# Fitting a nanobody to an Endozoicomonas methyltransferase

The surface this nanobody covers on its target, a methyltransferase from Endozoicomonas, is built from two helical stretches, the loops that follow them and a little of a strand. It mixes charged side chains with aliphatic and aromatic ones.

Target sequence: MAIIDILPSNLSGNVMELGCGWGHLIPMLREKYPDNKIEFWERSPIPATFTRVVYGIDVKRKDFFDANYSNAELIICYLFPDGMKRIETDIIPQLPKGCWVLTHTFSLSGRKPVQVIKADDLYKTPVYLYQIL

Starting nanobody: DVQLVESGGGVVQPGGSLRLSCVASGYTIFRRFMGWYRQAPGKEREKVAHIIGIGFTFYADSAKGRFTISRDESKNTVYLQMNSLRPEDTAAYYCRAFDNDLAVTYWGQGTLVTVSS

Here is the predicted structure of the unmutated complex.
């Protein structure tokens, strides 16, 4: 089952990818969400520059804790455990009710996912989907 | 003023080919999202193809293997090569530009493609 299959359909609000890296999800996200603003955040200068040049999009290099989450409807993150801890303590409380959160590899502690899938790769990497209540 | 002008539509027999063009003015298409959509009578507008970045493309299942999106940045023009056309490809075809930062869509006025014997 692919990530695109579990992502919510018909979003009207903002989509945000926290830690977009080399931009491997950008084509899929533009396919799934053709009418939504998608914000891409990446602190590492080389991956961020690559992503800007290769995909022709803005990539924000600031700490994503400075972002405005008031209109967020979907958060996508793939971060190491320390980054995931910061997400849970500092960002999750800011998210609007009904906002979706998708995490790759690492789960949010203290929350039950709405859905868990194994990515279609050699390692069957877990992907977790949550909704803020 | 952003303007998208489509051309290249017409009447063609099944199995034929057409090449659509979309010339942009007031908007630089370099590396930005450009797409082709279509709307048959009585149906909703649907995506056919798009191109983004240095050449990443997407095709709807109905277009895969038959249609090719491409662009010429020197002419600020996006193309849709349509091969092996079928009667169900009959529609008005629209060029779309999307500015992600402004969350703004620009549409052309469309070009009609009719596939009939």
């Amino acid at each position: 089952m692919a990530i695109i299959d579990i992502l919510p359909s018909n979003l009207s609000g903002n989509v945000m990818e926290l830690g977009c890296g080399w931009g491997h999800l950008i084509p899929m996200l533009r396919e799934k969400y053709p009418d939504n603003k998608i914000e891409f955040w990446e602190r590492s200068p080389i991956p961020a520059t690559f992503t800007r040049v290769v995909y022709g999009i803005d990539v924000k290099r600031k700490d994503f804790f400075d972002a405005n989450y008031s209109n967020a409807e979907l958060i996508i993150c793939y971060l190491f455990p320390d980054g995931m801890k910061r997400i849970e303590t500092d960002i999750i409380p800011q998210l609007p009710k009904g906002c979706w959160v998708l995490t790759h590899t690492f789960s949010l502690s203290g929350r039950k996912p709405v859905q868990v899938i194994k990515a279609d790769d050699l390692y069957k990497t877990p992907v977790y989907l949550y909704q803020i209540l | 003023d952003v303007q998208l002008v489509e051309s290249g539509g017409g009447v063609v027999q099944p199995g034929g080919s057409l090449r659509l063009s979309c010339v942009a003015s007031g908007y630089t298409i370099f590396r930005r999202f450009m797409g082709w959509y279509r709307q048959a009578p009585g149906k909703e507008r649907e995506k056919v193809a798009h191109i983004i970045g240095i050449g990443f493309t997407f095709y709807a299942d109905s277009a895969k293997g038959r249609f090719t999106i491409s662009r010429d940045e020197s002419k600020n023009t996006v193309y849709l090569q349509m091969n092996s056309l079928r009667p169900e490809d009959t529609a008005a075809y629209y060029c779309r530009a999307f500015d992600n930062d402004l969350a703004v869509t620009y549409w052309g006025q469309g070009t009609l493609v009719t596939v009939s014997s």

All the structures and binding effects here come from computation rather than experiment. Numbering runs sequentially along each chain, not by an antibody scheme. Each step makes a swap in the template, the best design so far.

## Phe56Ile

Problem: What happens when Phe56Ile replaces a ring in the binder's CDR2 with a branched aliphatic side chain?

Solution: The variant is predicted to bind worse and is set aside. Phe56 lies against target Pro27, Val54 and Tyr55, whereas isoleucine reaches only Tyr55. Binder Arg31, Phe33 and His50 also lose contacts, which suggests that the ring helps seat its neighbours.

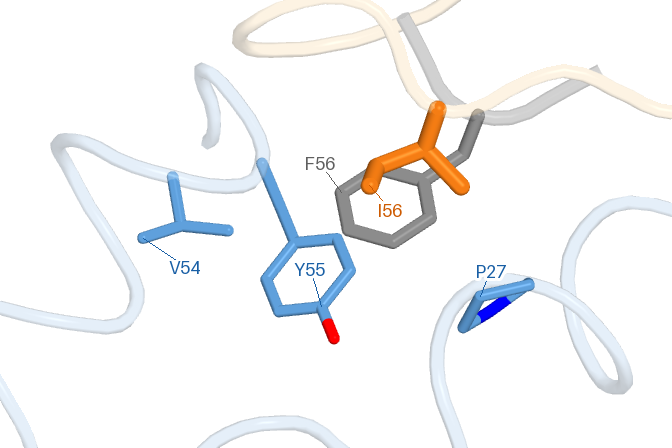
Phe56Ile, with the old side chain in gray, the new one in orange and target Pro27, Val54 and Tyr55 in blue. In every panel, a dashed line is a polar contact in that particular model; the text counts only contacts that most of the models share.

## Arg96Ala

Problem: Arg96Ala removes a long, positive side chain from CDR3. How does binding respond?

Solution: Predicted affinity is about the same, and the template stays. Alanine gives up a salt bridge to target Asp35 and a hydrogen bond to the Pro34 backbone. New contacts may compensate, including a salt bridge from binder Lys47 and a hydrogen bond from binder His50, both to target Glu31.

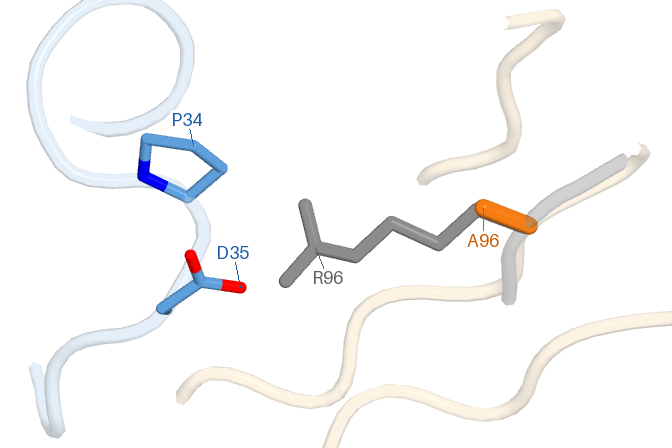
Arg96Ala beside target Pro34 and Asp35.

## Phe98Met

Problem: Phe98Met keeps this CDR3 position hydrophobic and makes it more flexible. What follows?

Solution: Predicted affinity is far lower, so Phe98 stays. Its ring rests against target Arg30 and Asp35, while the methionine variant cannot be placed reliably. A flat, rigid face may be what this spot needs.

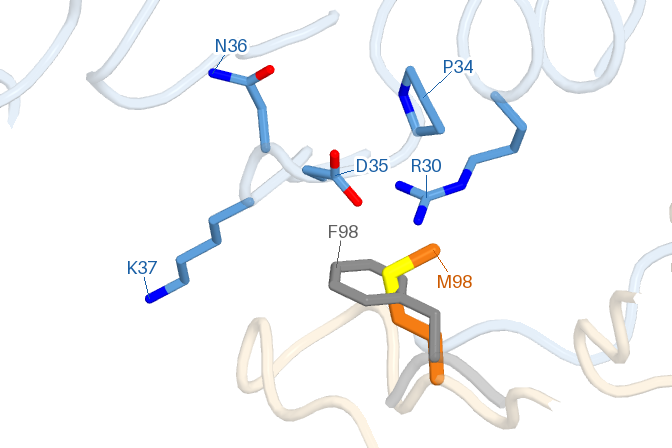
Phe98Met with target Arg30 and Pro34 through Lys37.

## Ile54Tyr

Problem: What does Ile54Tyr do by bringing another aromatic ring into CDR2?

Solution: This design is predicted to bind far worse and is dropped. Binder Ile54 touches target Val54, and their backbones share a hydrogen bond. With tyrosine no dependable complex emerges, perhaps because the ring is too bulky for so close an approach.

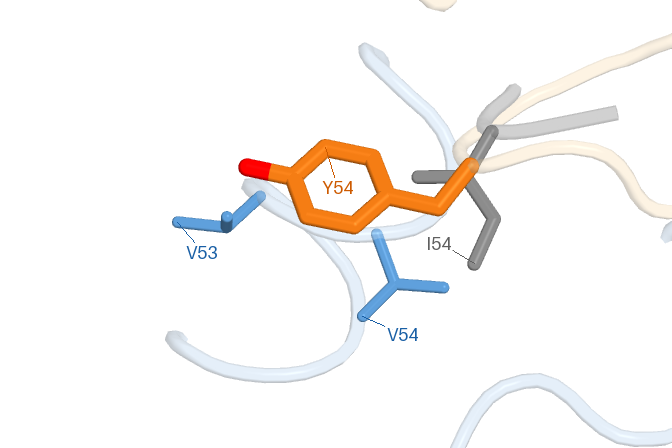
Ile54Tyr next to target Val53 and Val54.

## Phe98Arg

Problem: Phe98Arg puts a positive charge into CDR3. Which way does affinity move?

Solution: It is predicted to be far lower, and the template is unchanged. Phe98 contacts target Asp35, which arginine might pair with, but also Arg30, which would repel it. The variant's placement is uncertain, and since neutral methionine also fares badly, losing the ring is the simpler explanation.

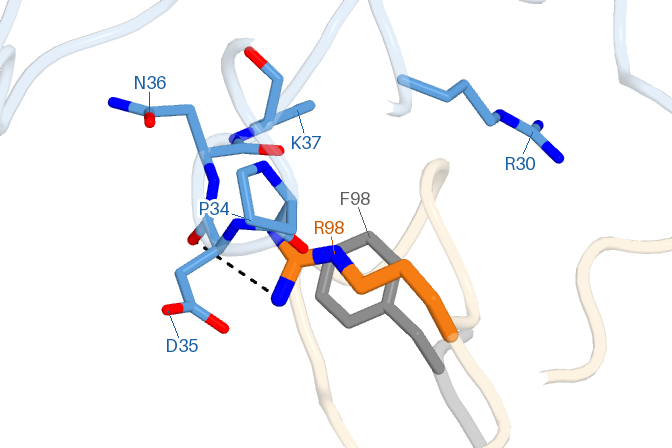
Phe98Arg with target Arg30, Asp35 and nearby residues.

## Gly53Ser

Problem: How much does it matter when Gly53Ser adds a small side chain to CDR2?

Solution: The nanobody is predicted to bind far worse, so glycine remains. Gly53 only grazes target Val54, Tyr55 and Gly56, yet serine leaves no convincing binding arrangement. There may be no room for a side chain, or the loop may need backbone angles that favor glycine.

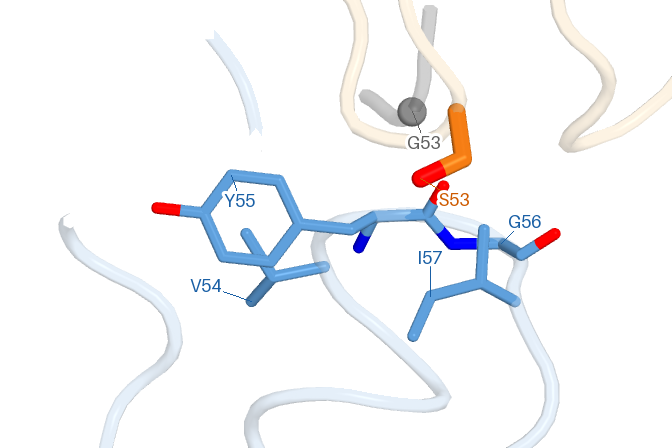
Gly53Ser laid onto the earlier design's pose, near target Val54 through Ile57.

## Ile52Thr

Problem: Ile52Thr keeps a branched side chain in CDR2 but makes it smaller and polar. What is the effect?

Solution: Predicted affinity is much lower, and the swap is discarded. Ile52 leans on target Arg30, whose long side chain offers hydrocarbon surface as well as charge. The threonine variant has no trustworthy pose, plausibly because it supplies too little nonpolar bulk.

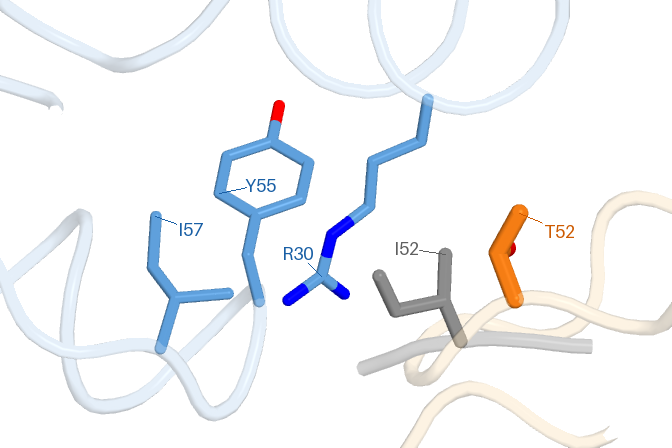
Ile52Thr among target Arg30, Tyr55 and Ile57.

## Phe98Leu

Problem: With Phe98Leu, how does a branched hydrophobic residue compare with the CDR3 ring?

Solution: Leucine is predicted to bind far worse and is not kept. No reliable structure shows what replaces the ring's contacts with target Arg30 and Asp35. Taken with methionine and arginine, this suggests that aromatic shape matters beyond hydrophobicity.

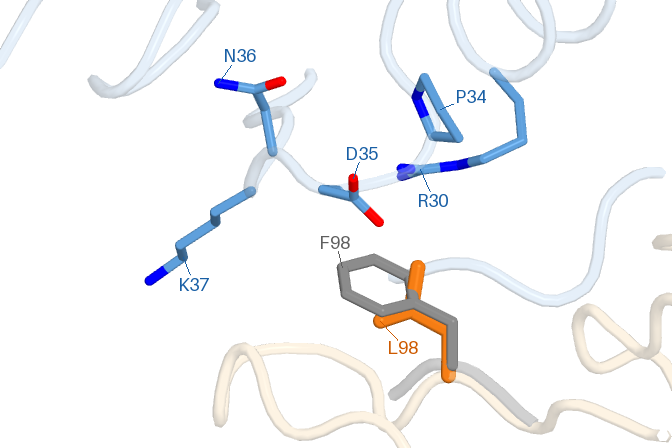
Phe98Leu overlaid on the earlier design's pose, with target Arg30 and Pro34 through Lys37.

## Ile54Pro

Problem: Ile54Pro constrains the CDR2 backbone and removes its amide hydrogen at this position. What results?

Solution: The variant is predicted to bind better and becomes the template. The backbone hydrogen bond to target Val54 disappears, but proline touches both Val54 and Tyr55. Binder Arg31 trades its hydrogen bond to the target Val53 backbone for contact with that same pair, and a close approach between the like charges of binder Asp101 and target Asp58 is relieved. The gain may come from this wider resettling.

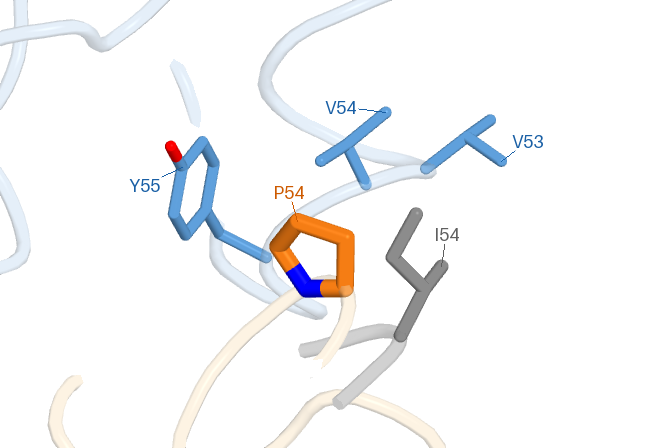
Ile54Pro beside target Val53, Val54 and Tyr55.

## Asn100Ser

Problem: What comes of Asn100Ser, which shortens a polar side chain in CDR3?

Solution: Predicted affinity is far lower than the new template's, so Asn100 stays. Its hydrogen bonds go to target Arg30 and the backbone of Ile38. Serine yields no credible complex and probably cannot bridge those partners.

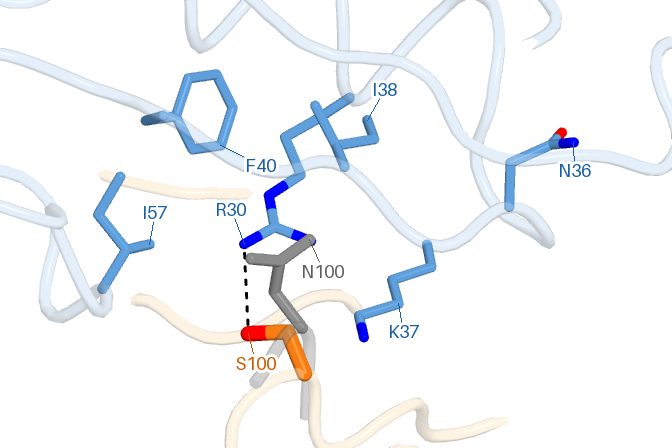
Asn100Ser with target Arg30, Ile38, Ile57 and their neighbours.

## Asn100Lys

Problem: And if Asn100Lys makes the same position longer and charged?

Solution: This too is predicted to bind far worse, and it is rejected. The pose is unresolved, but lysine's side chain cannot accept a hydrogen bond from target Arg30 and may repel it. Both replacements point to a need for the amide's particular geometry.

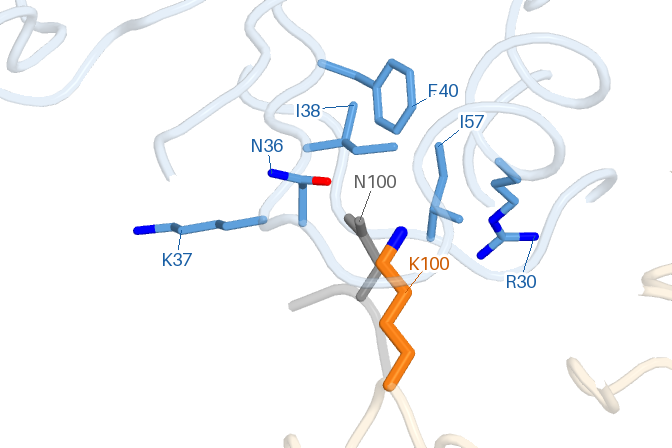
Asn100Lys amid target residues including Arg30, Ile38 and Phe40.

## Asp101Trp

Problem: Asp101Trp exchanges a small CDR3 acid for the largest aromatic residue. How does it fare?

Solution: Predicted affinity is much lower, and the template holds. Asp101 sits against target Ile57 and Asp58, hydrogen bonds to the Asp58 backbone, and uses its own backbone to bond to target Lys37. Tryptophan, which leaves the binding mode uncertain, may be too large for this polar arrangement.

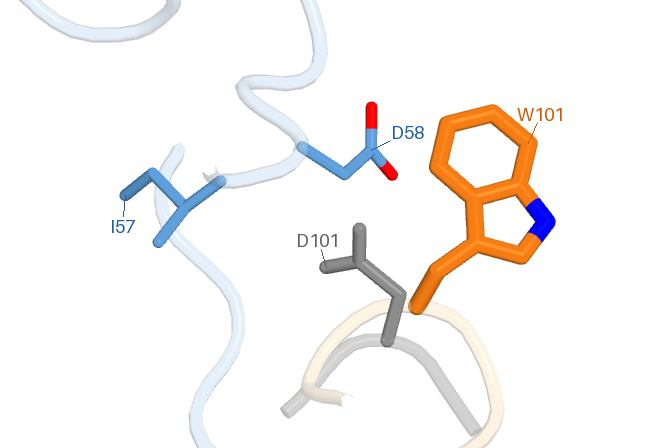
Asp101Trp near target Ile57 and Asp58.

## Phe56Tyr

Problem: What changes when Phe56Tyr adds a hydroxyl to this CDR2 ring?

Solution: Predicted affinity is essentially unchanged, so phenylalanine is retained. Either ring meets target Pro27 and Tyr55. Binder Ala103 gains a contact with target Lys37, without evident benefit.

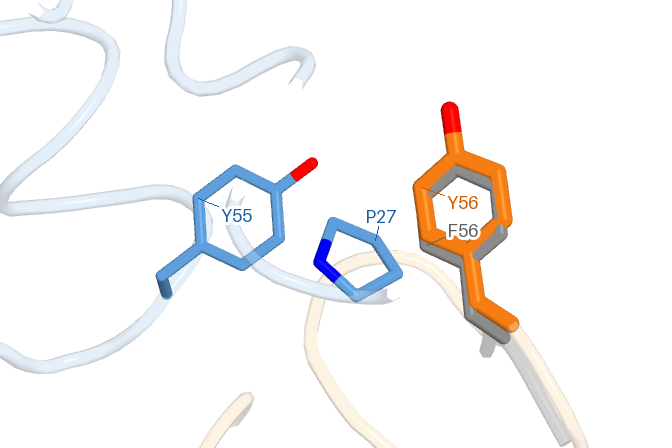
Phe56Tyr with target Pro27 and Tyr55.

## Phe33Tyr

Problem: Phe33Tyr makes the same chemical change in CDR1. What does it do there?

Solution: Predicted affinity is higher, and Tyr33 joins Pro54 in the template. Both the old and the new ring lie against target Arg30, so the contacts do not explain the improvement.

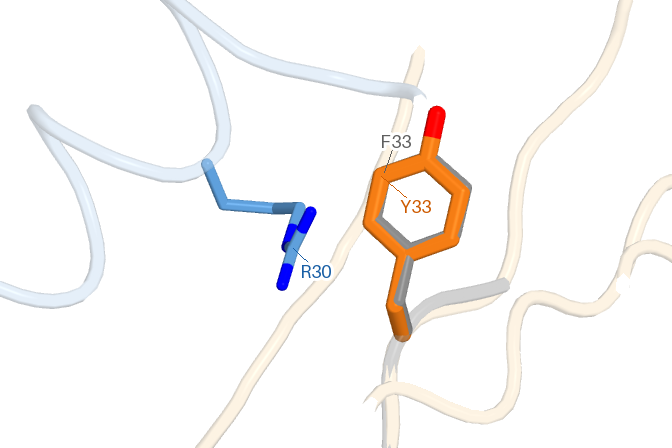
Phe33Tyr beside target Arg30.

## Pro54Leu

Problem: Pro54Leu returns a backbone amide hydrogen to this CDR2 position. Where does that leave binding?

Solution: The variant is predicted to bind about as well, and Pro54 stays. Leucine still touches target Val54 and restores the backbone hydrogen bond, but loses Tyr55. Binder Arg31 shifts from that pair back to the target Val53 backbone. These look like comparable ways to cover one patch.

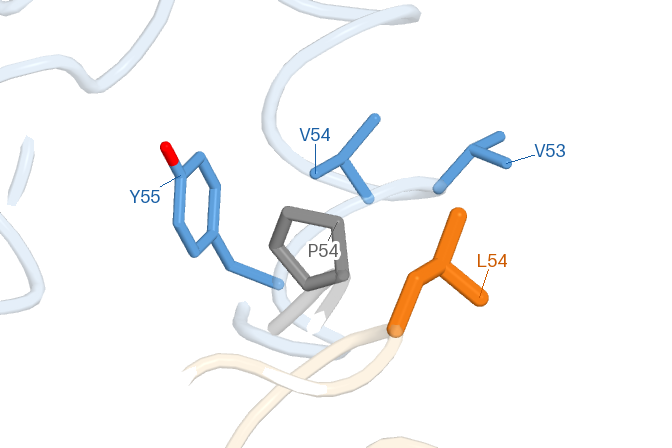
Pro54Leu with target Val53, Val54 and Tyr55.

## Arg31Trp

Problem: What happens when Arg31Trp replaces a CDR1 charge with a broad ring system?

Solution: The design is predicted to bind better and takes over as the template. Tryptophan keeps arginine's contacts with target Val54 and Tyr55 and adds Phe50, a hydrophobic group that probably suits an indole better than a charge. Nearby, binder Phe30, Arg32 and Ile52 pick up target Val54, Tyr55 and Pro27 respectively, while binder Pro54 loses its contacts and Phe56 leaves target Tyr55.

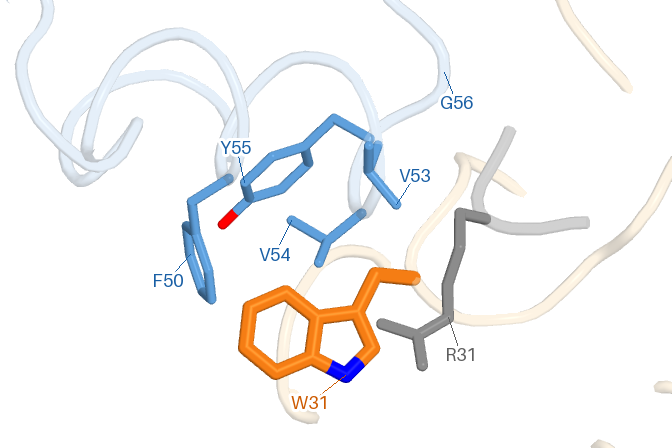
Arg31Trp with target Phe50 and Val53 through Gly56.

## Asp101Phe

Problem: How does this template respond to a nonpolar ring in CDR3, through Asp101Phe?

Solution: Predicted affinity is far lower, so aspartate remains. Asp101 still contacts target Ile57 and Asp58 and bonds to the latter's backbone, whereas the variant finds no secure position. As with tryptophan, added bulk or lost hydrogen bonding could be responsible.

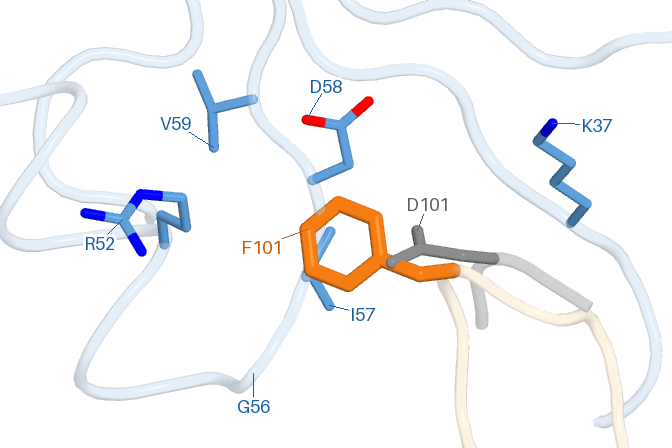
Asp101Phe placed on the earlier design's pose, with target residues including Lys37, Ile57 and Asp58.

## Phe56Tyr with Trp31 and Tyr33

Problem: What does Phe56Tyr do in CDR2 now that CDR1 has changed?

Solution: Predicted affinity again holds level, and the template keeps Phe56. Both rings now touch only target Pro27, and the hydroxyl finds no partner on the target.

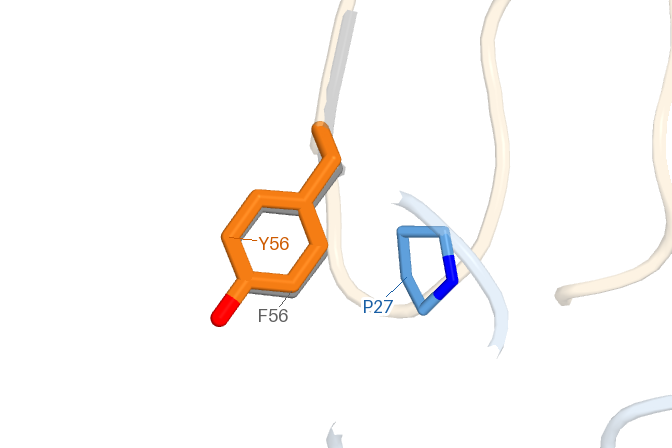
Phe56Tyr next to target Pro27.

## Arg31Trp+Phe33Tyr+Ile54Pro

The best design overall carries Arg31Trp+Phe33Tyr+Ile54Pro. It is predicted to bind far better than the starting nanobody, with a confidently modelled interface.

Final sequence: DVQLVESGGGVVQPGGSLRLSCVASGYTIFWRYMGWYRQAPGKEREKVAHIIGPGFTFYADSAKGRFTISRDESKNTVYLQMNSLRPEDTAAYYCRAFDNDLAVTYWGQGTLVTVSS

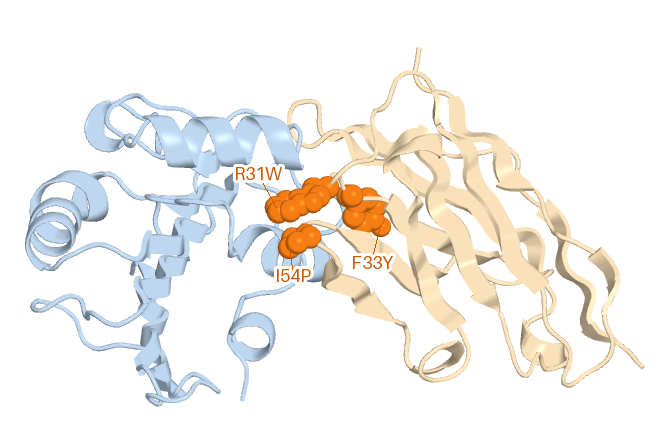
The whole final complex, with the target in pale blue, the binder in pale orange and the side chains of Arg31Trp+Phe33Tyr+Ile54Pro as orange spheres.

## What this target wants

The predictions favor a broad aromatic side chain at binder position 31, over target Phe50, Val54 and Tyr55. Around target Arg30 they favor tyrosine at 33, hydrophobic isoleucine at 52 and a phenyl ring at 98. Position 56 takes either phenylalanine or tyrosine against target Pro27, and position 54 does comparably with proline or leucine.

In CDR3 they favor the compact polar residues Asn100 and Asp101, which bond to the target backbone at Ile38 and Asp58. The salt bridge from binder Arg96 appears dispensable, at least in the starting design. Binder His50 and Phe58 cover target Glu31, though neither is varied here.

The predictions argue against trading the rings at binder positions 56 and 98 for nonaromatic side chains, putting aromatic bulk at 54 or 101, making 52 small and polar, replacing the amide at 100, or giving Gly53 even a small side chain.